# Substitutions in an antibody Fv against a Mov34/MPN/PAD-1 family protein

The target is a Mov34/MPN/PAD-1 family protein from Gammaproteobacteria.

Target sequence: IGKHILLTMNRIWISEELVDTIITEIVSYAPLETGGAFFGYQAENNDIVITHLISSGPKAKHKKFSFEPDQEYQLSQMEIIYYENEGRLSYLGDWHSHPVSSP

Starting Fv, numbered sequentially along each chain: VH: EVQLVESGGGLVQPGGSLRLSCAASEFTVSSYAMSWVRQAPGKGLEWVSVILTSGNTYYADSVKGRFTISRDSSKNTLYLQMNSLRAEDTAVYYCARIEFPPRFAYWGQGTLVTVSS VL: DIQMTQPPSPLFASVGDRVTITCRASQSISNKLAWYQQKPGKAPKLLIYKASTLQSGVPSRFSGSGSETEFTLTISSLQPDDFATYYCQQYRGLPTTFGQGTKVEIK

Computed backbone of the complex, before any changes:
């Protein structure tokens, strides 16, 4: 036994409430695409903890096969969350839906 | 090119007031978080205040209650209203545009405020 | 408040030298650290953010490293244009704070 490859697994933690929010958003916009951003932190063990969702925003463009977020709205929300949490939280990534799989 | 031009500095007595202006060009002032940073003569940099794209404002403890940051989108201008000025407020005042997360990517040339009898 | 400490000024160097400037945070700031260059009578210029990411337009001889509490700005081969004062800044939270500055002067 000469070699071992250790793959570091990052777990992602998200509350059931936030998951329900995402599901509700997807259902409300189907068959149009929607999306949002994840905000939170990386724990010392490299786990990712999602603490906030940032919605698509009021000027987002929702189409059957594309999605364009309201970038100004999202930036404003990211700033508020960052400053109100003393910089402990940051942008983690995006999500978006693909509710139509076929014509 | 992005430009920031401060004005309104000068000599003022302790207890006095002064309003600084920062005219922005090549971007809309309300589309970015904007900040004031000062530098006392021969000293380092000290953050003073920020206004976020939302309009929320935050201040250094040394200026809370005396300074007010604001902006006017019609004039594309950032302001710092300074009241109850003290000798320790003497500094070059810079306005800066924040790139998120908050670092100061663009700076004006600065305007000098001297608080002295 | 998070205090940022830089070494005593000035730091004497010659053109062509490898110059290393350190910055220490009083508590962990992750990688929320920026470096600025300032010349007399001029505004600061952003060089590096996220501890090691080079700002657009900054020469590749500048580099940054470190995390948590210990950070380093390196100039691989000092040029005449690099004689200036260098500040580190933490932006983990408010108030954002700067080191006292390290002035690089000609030997």

Every structure and binding outcome here is predicted rather than measured.

## Heavy S31G

Heavy Ser31, in CDR-H1, has no consistent contact with the target. With glycine there, predicted affinity is about the same, and the starting design remains the incumbent. Gly31 only grazes target Leu75, so the serine side chain probably contributes little.

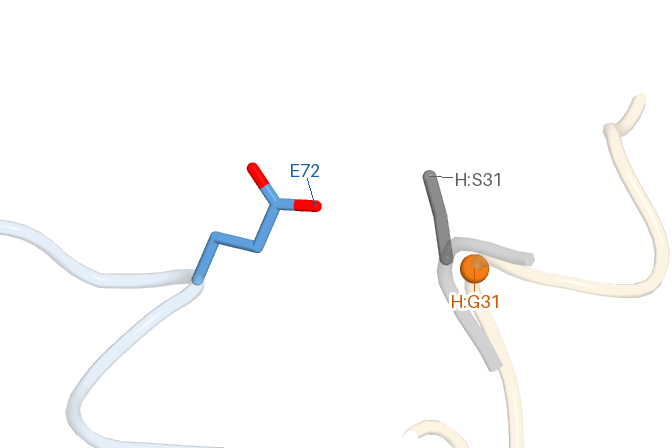
Heavy S31G near target Glu72, with the old side chain gray, the new one orange and target residues blue. These views use one predicted model apiece and draw its polar contacts as dashes; the text follows the consensus of the predictions, so the two can differ.

## Heavy A33N

Heavy Ala33, also in CDR-H1, just brushes target Glu79. The asparagine mutant is a poorer predicted binder and is dropped. It cannot be placed reliably on the target; perhaps the larger, polar side chain lacks room.

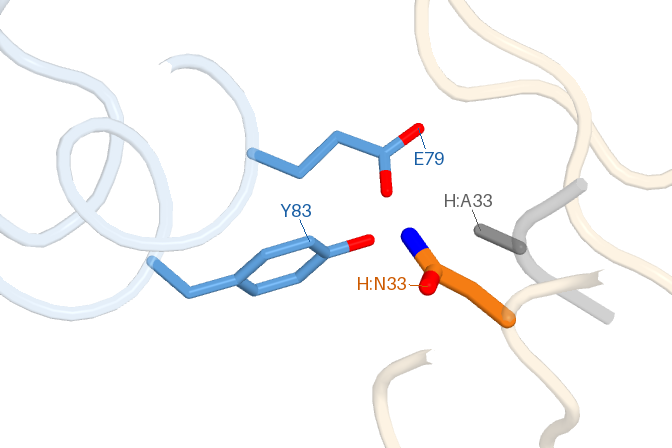
Heavy A33N with target Glu79 and Tyr83.

## Heavy L52G

Heavy Leu52, in CDR-H2, lies against Glu79 and Tyr83, a turn apart on a target helix. Glycine is predicted to diminish binding sharply, so leucine stays. No dependable binding mode emerges, plausibly because the nonpolar cover over that helix is gone.

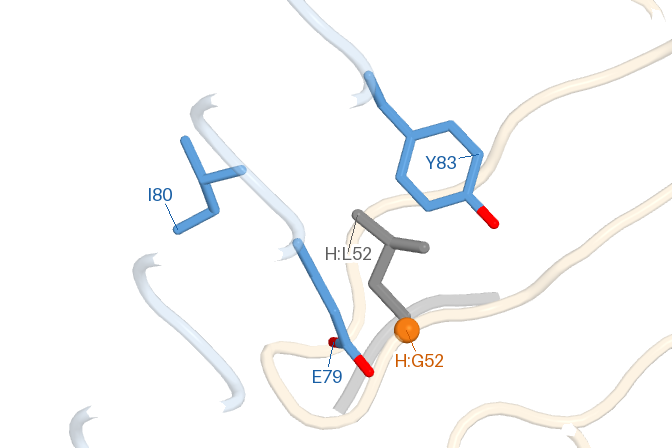
Heavy L52G with target Glu79, Ile80 and Tyr83.

## Light Y91L

Light Tyr91, in CDR-L3, makes a backbone hydrogen bond to target Tyr82. The leucine mutant is predicted to bind worse and is set aside. Its placement is uncertain. Leucine has the same backbone atoms, so the ring may help position the loop for that bond.

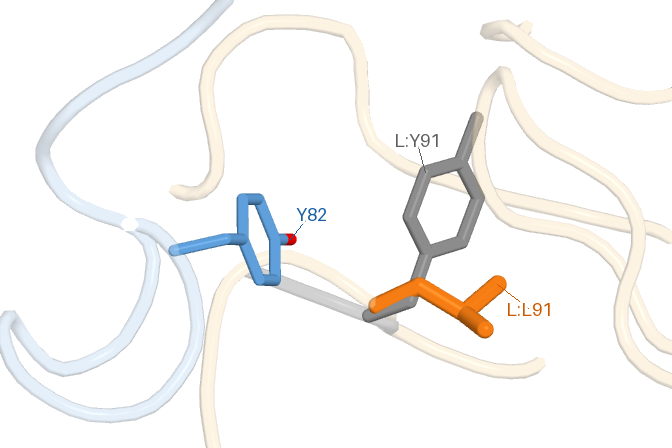
Light Y91L, superposed on the incumbent's pose, with target Tyr82.

## Light K32N

Light Lys32, in CDR-L1, makes no persistent target contact. Asparagine is predicted to boost binding, and this mutant becomes the incumbent. Asn32 makes none either, so although a positive charge is removed, the contacts do not explain the gain.

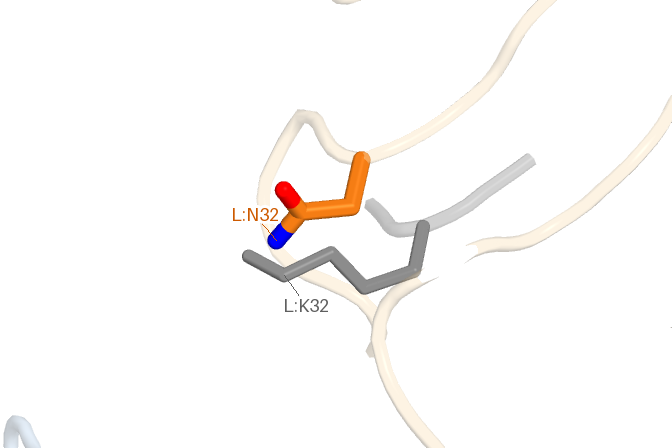
Light K32N, with no target residue near enough to draw.

## Light L94R

In the incumbent, light Leu94 of CDR-L3 rests against target Tyr82, Tyr83 and Glu86, with a hydrogen bond between its backbone and that of Glu86. With arginine, predicted affinity is far lower, and leucine is kept. The complex is no longer well defined; a long, charged side chain probably suits this aromatic patch poorly, even with a glutamate nearby.

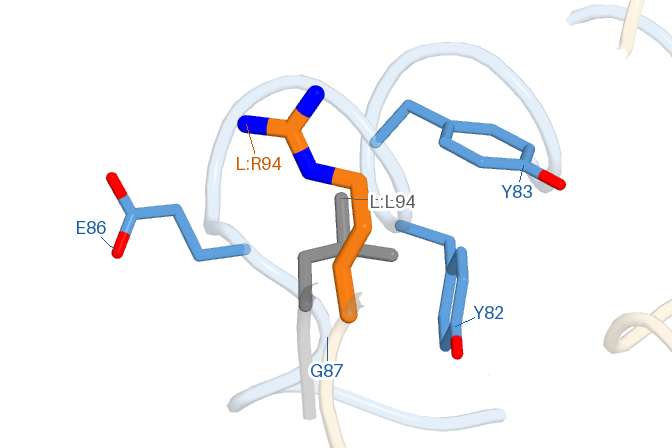
Light L94R with target Tyr82, Tyr83, Glu86 and Gly87.

## Light Y91L alongside light Asn32

Leucine again replaces light Tyr91, whose backbone still bonds to target Tyr82, this time with light Asn32 present. The mutant is predicted to bind far more weakly and is discarded. Again it finds no convincing orientation, consistent with the ring supporting the loop.

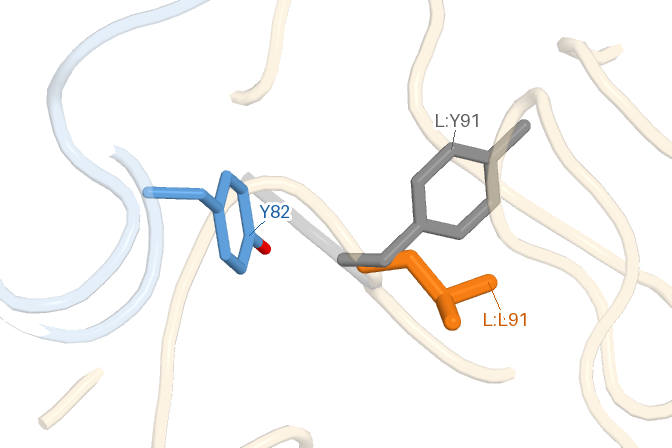
Light Y91L, overlaid on the incumbent's pose, with target Tyr82.

## Light T96L

Light Thr96, in CDR-L3, has no regular partner on the target. The leucine mutant is a better predicted binder and takes over as incumbent. Leu96 just reaches target Tyr82. It may extend the nonpolar surface around that ring, though so faint a contact is a thin explanation.

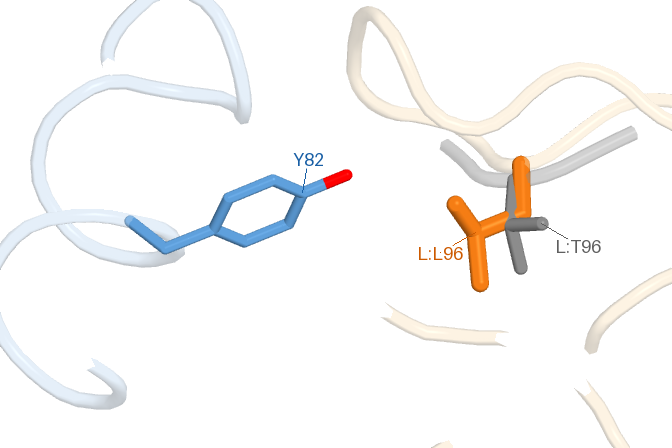
Light T96L with target Tyr82.

## Light R92L and L94S

Light Arg92, in CDR-L3, lies along target Arg88 and hydrogen-bonds to its backbone, while light Leu94 contacts target Tyr83 and Glu86. Changing them to leucine and serine, respectively, is predicted to diminish binding greatly, and neither is kept. The mutant has no trustworthy placement. Lost packing and lost hydrogen bonding could each contribute.

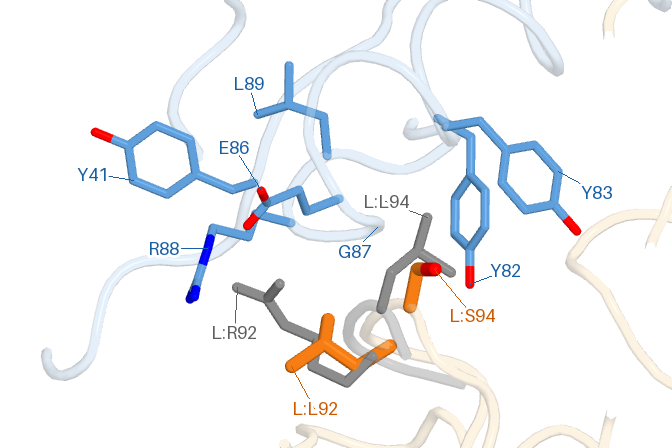
Light R92L and L94S with target residues including Tyr82, Tyr83, Glu86 and Arg88.

## Heavy V50D and L52N

Heavy Val50 and Leu52, in CDR-H2, both press against target Tyr83, and Leu52 also meets target Glu79. With aspartate and asparagine in their places, predicted affinity is much lower, and the incumbent stands.

Both new residues still contact Tyr83, and Asp50 even hydrogen-bonds to it. However, position 52 loses Glu79, heavy Ser54 loses target Ile80, heavy Phe100 loses target Phe39, and heavy Tyr58 loses its bond to target Glu84. The new bond apparently cannot repay the cost of burying polar groups and loosening the surrounding interface.

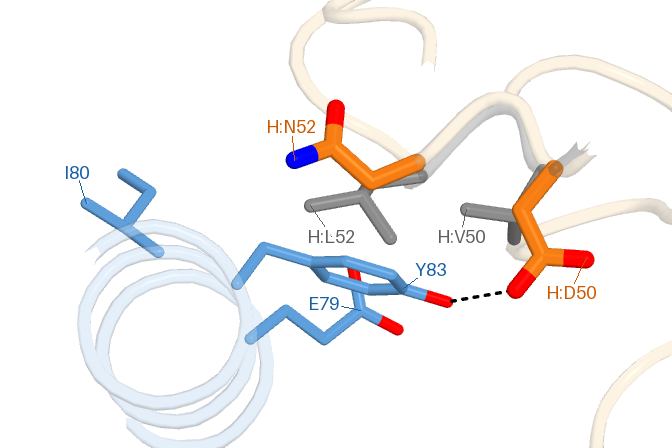
Heavy V50D and L52N with target Glu79, Ile80 and Tyr83.

## Heavy S54A

Heavy Ser54, in CDR-H2, sits against target Ile80. Alanine leaves predicted binding essentially unchanged, and the incumbent keeps serine. Ala54 skims target Ser76 and Ile80, and the hydroxyl seems dispensable.

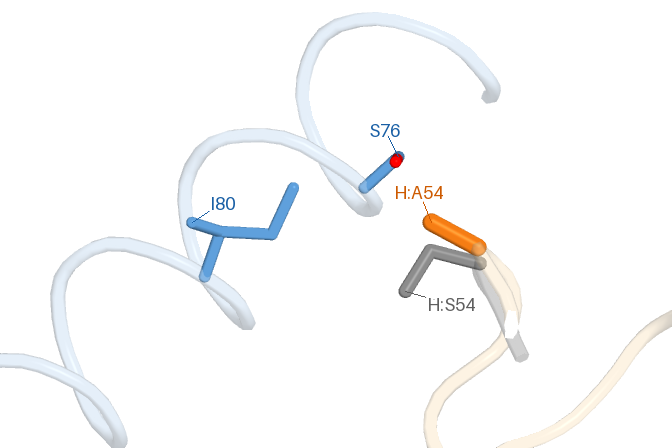
Heavy S54A with target Ser76 and Ile80.

## Light R92Y and G93Y

Tyrosines replace light Arg92, the partner of target Arg88, and light Gly93, which grazes target Tyr82, Glu86 and Gly87. The mutant is predicted to bind worse and is not retained. Tyr92 only brushes target Tyr82 and Gly87, Tyr93 takes over the packing against Arg88, and light Leu94 gains contact with Tyr82. The hydrogen bond to Arg88 disappears, and the added rings may be too bulky beside this target loop.

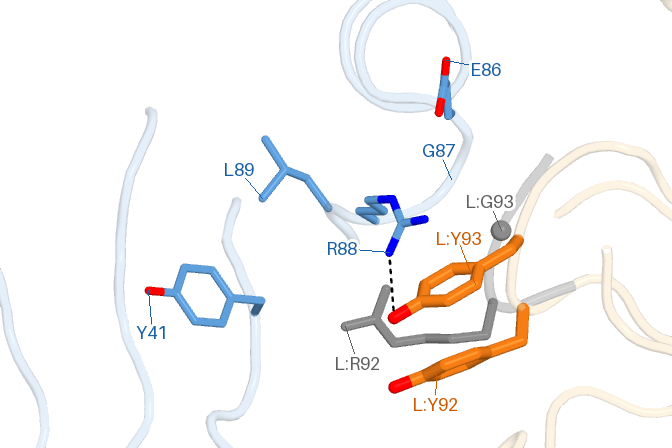
Light R92Y and G93Y with target Tyr41, Glu86, Gly87, Arg88 and Leu89.

## Heavy Y58L

Heavy Tyr58, in CDR-H2, contacts target Tyr83 and Glu84 and hydrogen-bonds to the latter. Leucine gives a poorer predicted binder, so tyrosine stays. Leu58 keeps only the Tyr83 contact, presumably lacking the reach and hydroxyl to engage Glu84.

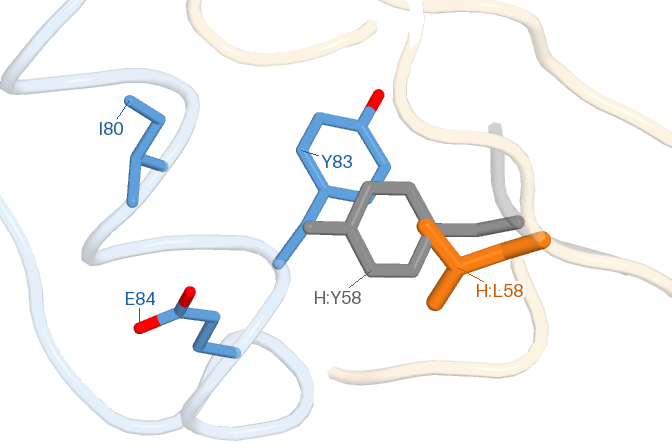
Heavy Y58L with target Ile80, Tyr83 and Glu84.

## Heavy T53N

Heavy Thr53, in CDR-H2, sits against target Glu79 and hydrogen-bonds to it through both backbone and side chain. The asparagine mutant is predicted to bind much more weakly and is dropped. Its position on the target is unresolved. Asparagine can also donate hydrogen bonds, but its amide probably cannot reproduce the geometry of threonine's hydroxyl.

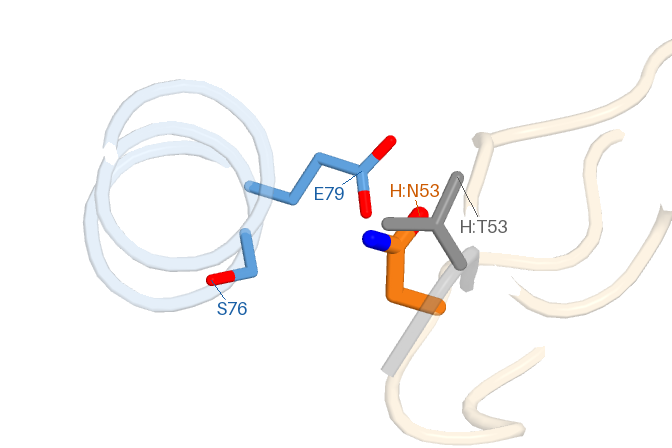
Heavy T53N with target Ser76 and Glu79.

## Heavy S54Y

Tyrosine now replaces heavy Ser54, against target Ile80. Predicted affinity is far lower, and the incumbent is unchanged. No reliable complex is modelled. Since alanine is tolerated, the likely problem is size.

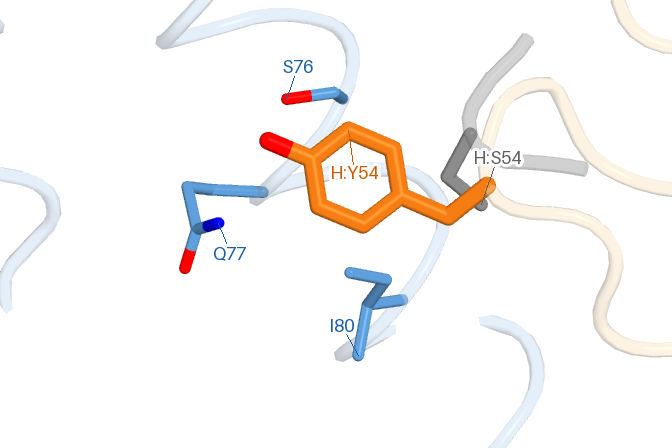
Heavy S54Y with target Ser76, Gln77 and Ile80.

## Light R92G

Glycine removes the side chain of light Arg92, which lies against target Arg88 and bonds to its backbone. The mutant is predicted to bind more tightly and becomes the incumbent. Gly92 makes only glancing contact with target Tyr82, Gly87 and Arg88, and heavy Tyr58 loses its bond to target Glu84. Relief of repulsion between the arginines, or a more flexible loop, may outweigh these losses. Leucine and tyrosine also remove the charge, but both are bulkier and each comes with a second substitution.

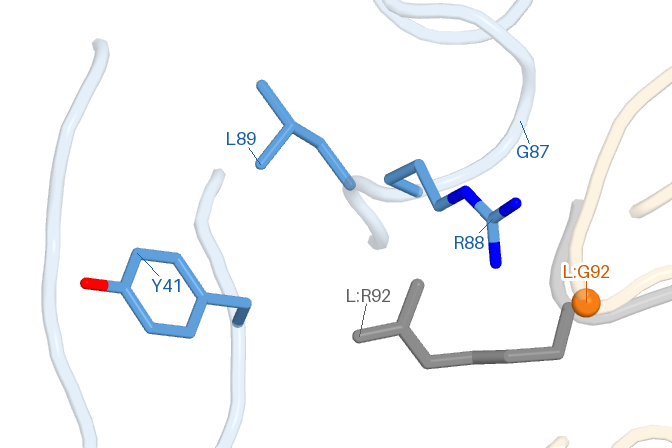
Light R92G with target Tyr41, Gly87, Arg88 and Leu89.

## Heavy S54A and I98T

Alanine replaces heavy Ser54, against target Ile80, and threonine replaces heavy Ile98 of CDR-H3, which grazes target Tyr83. Together they are predicted to boost binding, and both are carried forward.

Ala54 skims target Ser76, Glu79 and Ile80, while Thr98 remains marginal at Tyr83. Heavy Leu52 gains contact with Ile80, and heavy Tyr58 recovers its bond to target Glu84, suggesting that CDR-H2 seats more closely. S54A alone is neutral in an earlier incumbent and I98T is never tested alone, so the gain belongs to the pair.

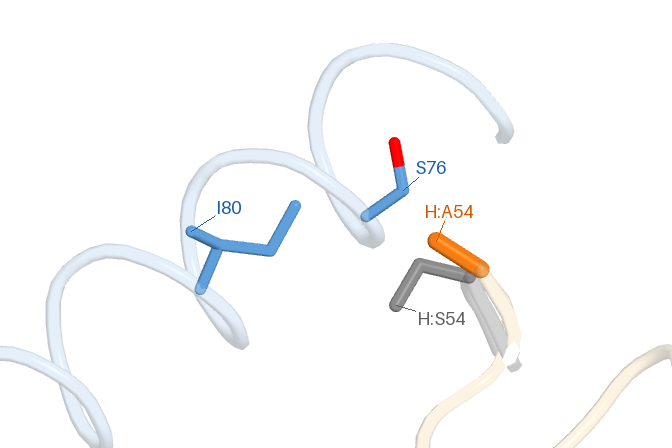
Heavy S54A with target Ser76 and Ile80.

## The final design and what the target wants

The best design overall carries light K32N, R92G and T96L with heavy S54A and I98T. It is a far better predicted binder than the start, and its interface is modelled with confidence.

Final Fv: VH: EVQLVESGGGLVQPGGSLRLSCAASEFTVSSYAMSWVRQAPGKGLEWVSVILTAGNTYYADSVKGRFTISRDSSKNTLYLQMNSLRAEDTAVYYCARTEFPPRFAYWGQGTLVTVSS VL: DIQMTQPPSPLFASVGDRVTITCRASQSISNNLAWYQQKPGKAPKLLIYKASTLQSGVPSRFSGSGSETEFTLTISSLQPDDFATYYCQQYGGLPLTFGQGTKVEIK

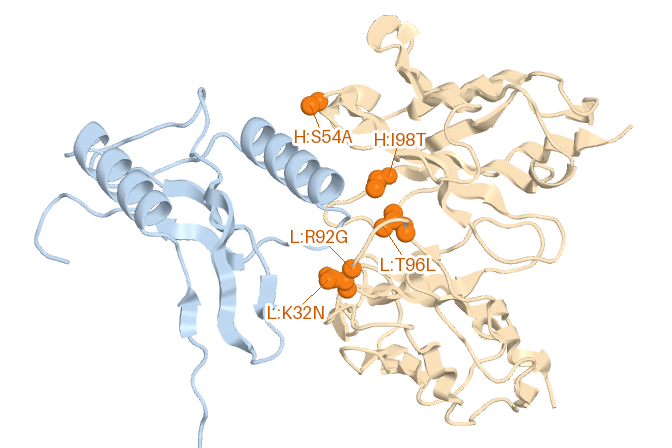
The final complex, with the target pale blue, the binder pale orange and side chains that differ from the start as orange spheres.

The predictions favor a nonpolar and aromatic surface around target Tyr82 and Tyr83. Heavy Val50, Leu52 and Tyr58 and light Leu94 surround Tyr83, heavy Pro102 meets both rings, and heavy Phe100 spans target Phe39, Leu75, Met78, Glu79 and Tyr82. Heavy Phe100 and Pro102 are never substituted, so their importance rests on contacts alone.

They also favor precisely placed hydrogen bonds: threonine at heavy 53 for target Glu79, tyrosine at heavy 58 for target Glu84, and the backbones of light Tyr91 and Leu94 for target Tyr82 and Glu86. Small residues fare best at heavy 33, heavy 54 and light 92.

The changes to avoid, by these predictions, are stripping the hydrophobic contacts or making them polar, trading light Tyr91 for leucine, adding bulk beside target Ile80 and, probably, placing positive charge against target Arg88. The predicted gains come from adjusting the edges of the interface while leaving its core intact.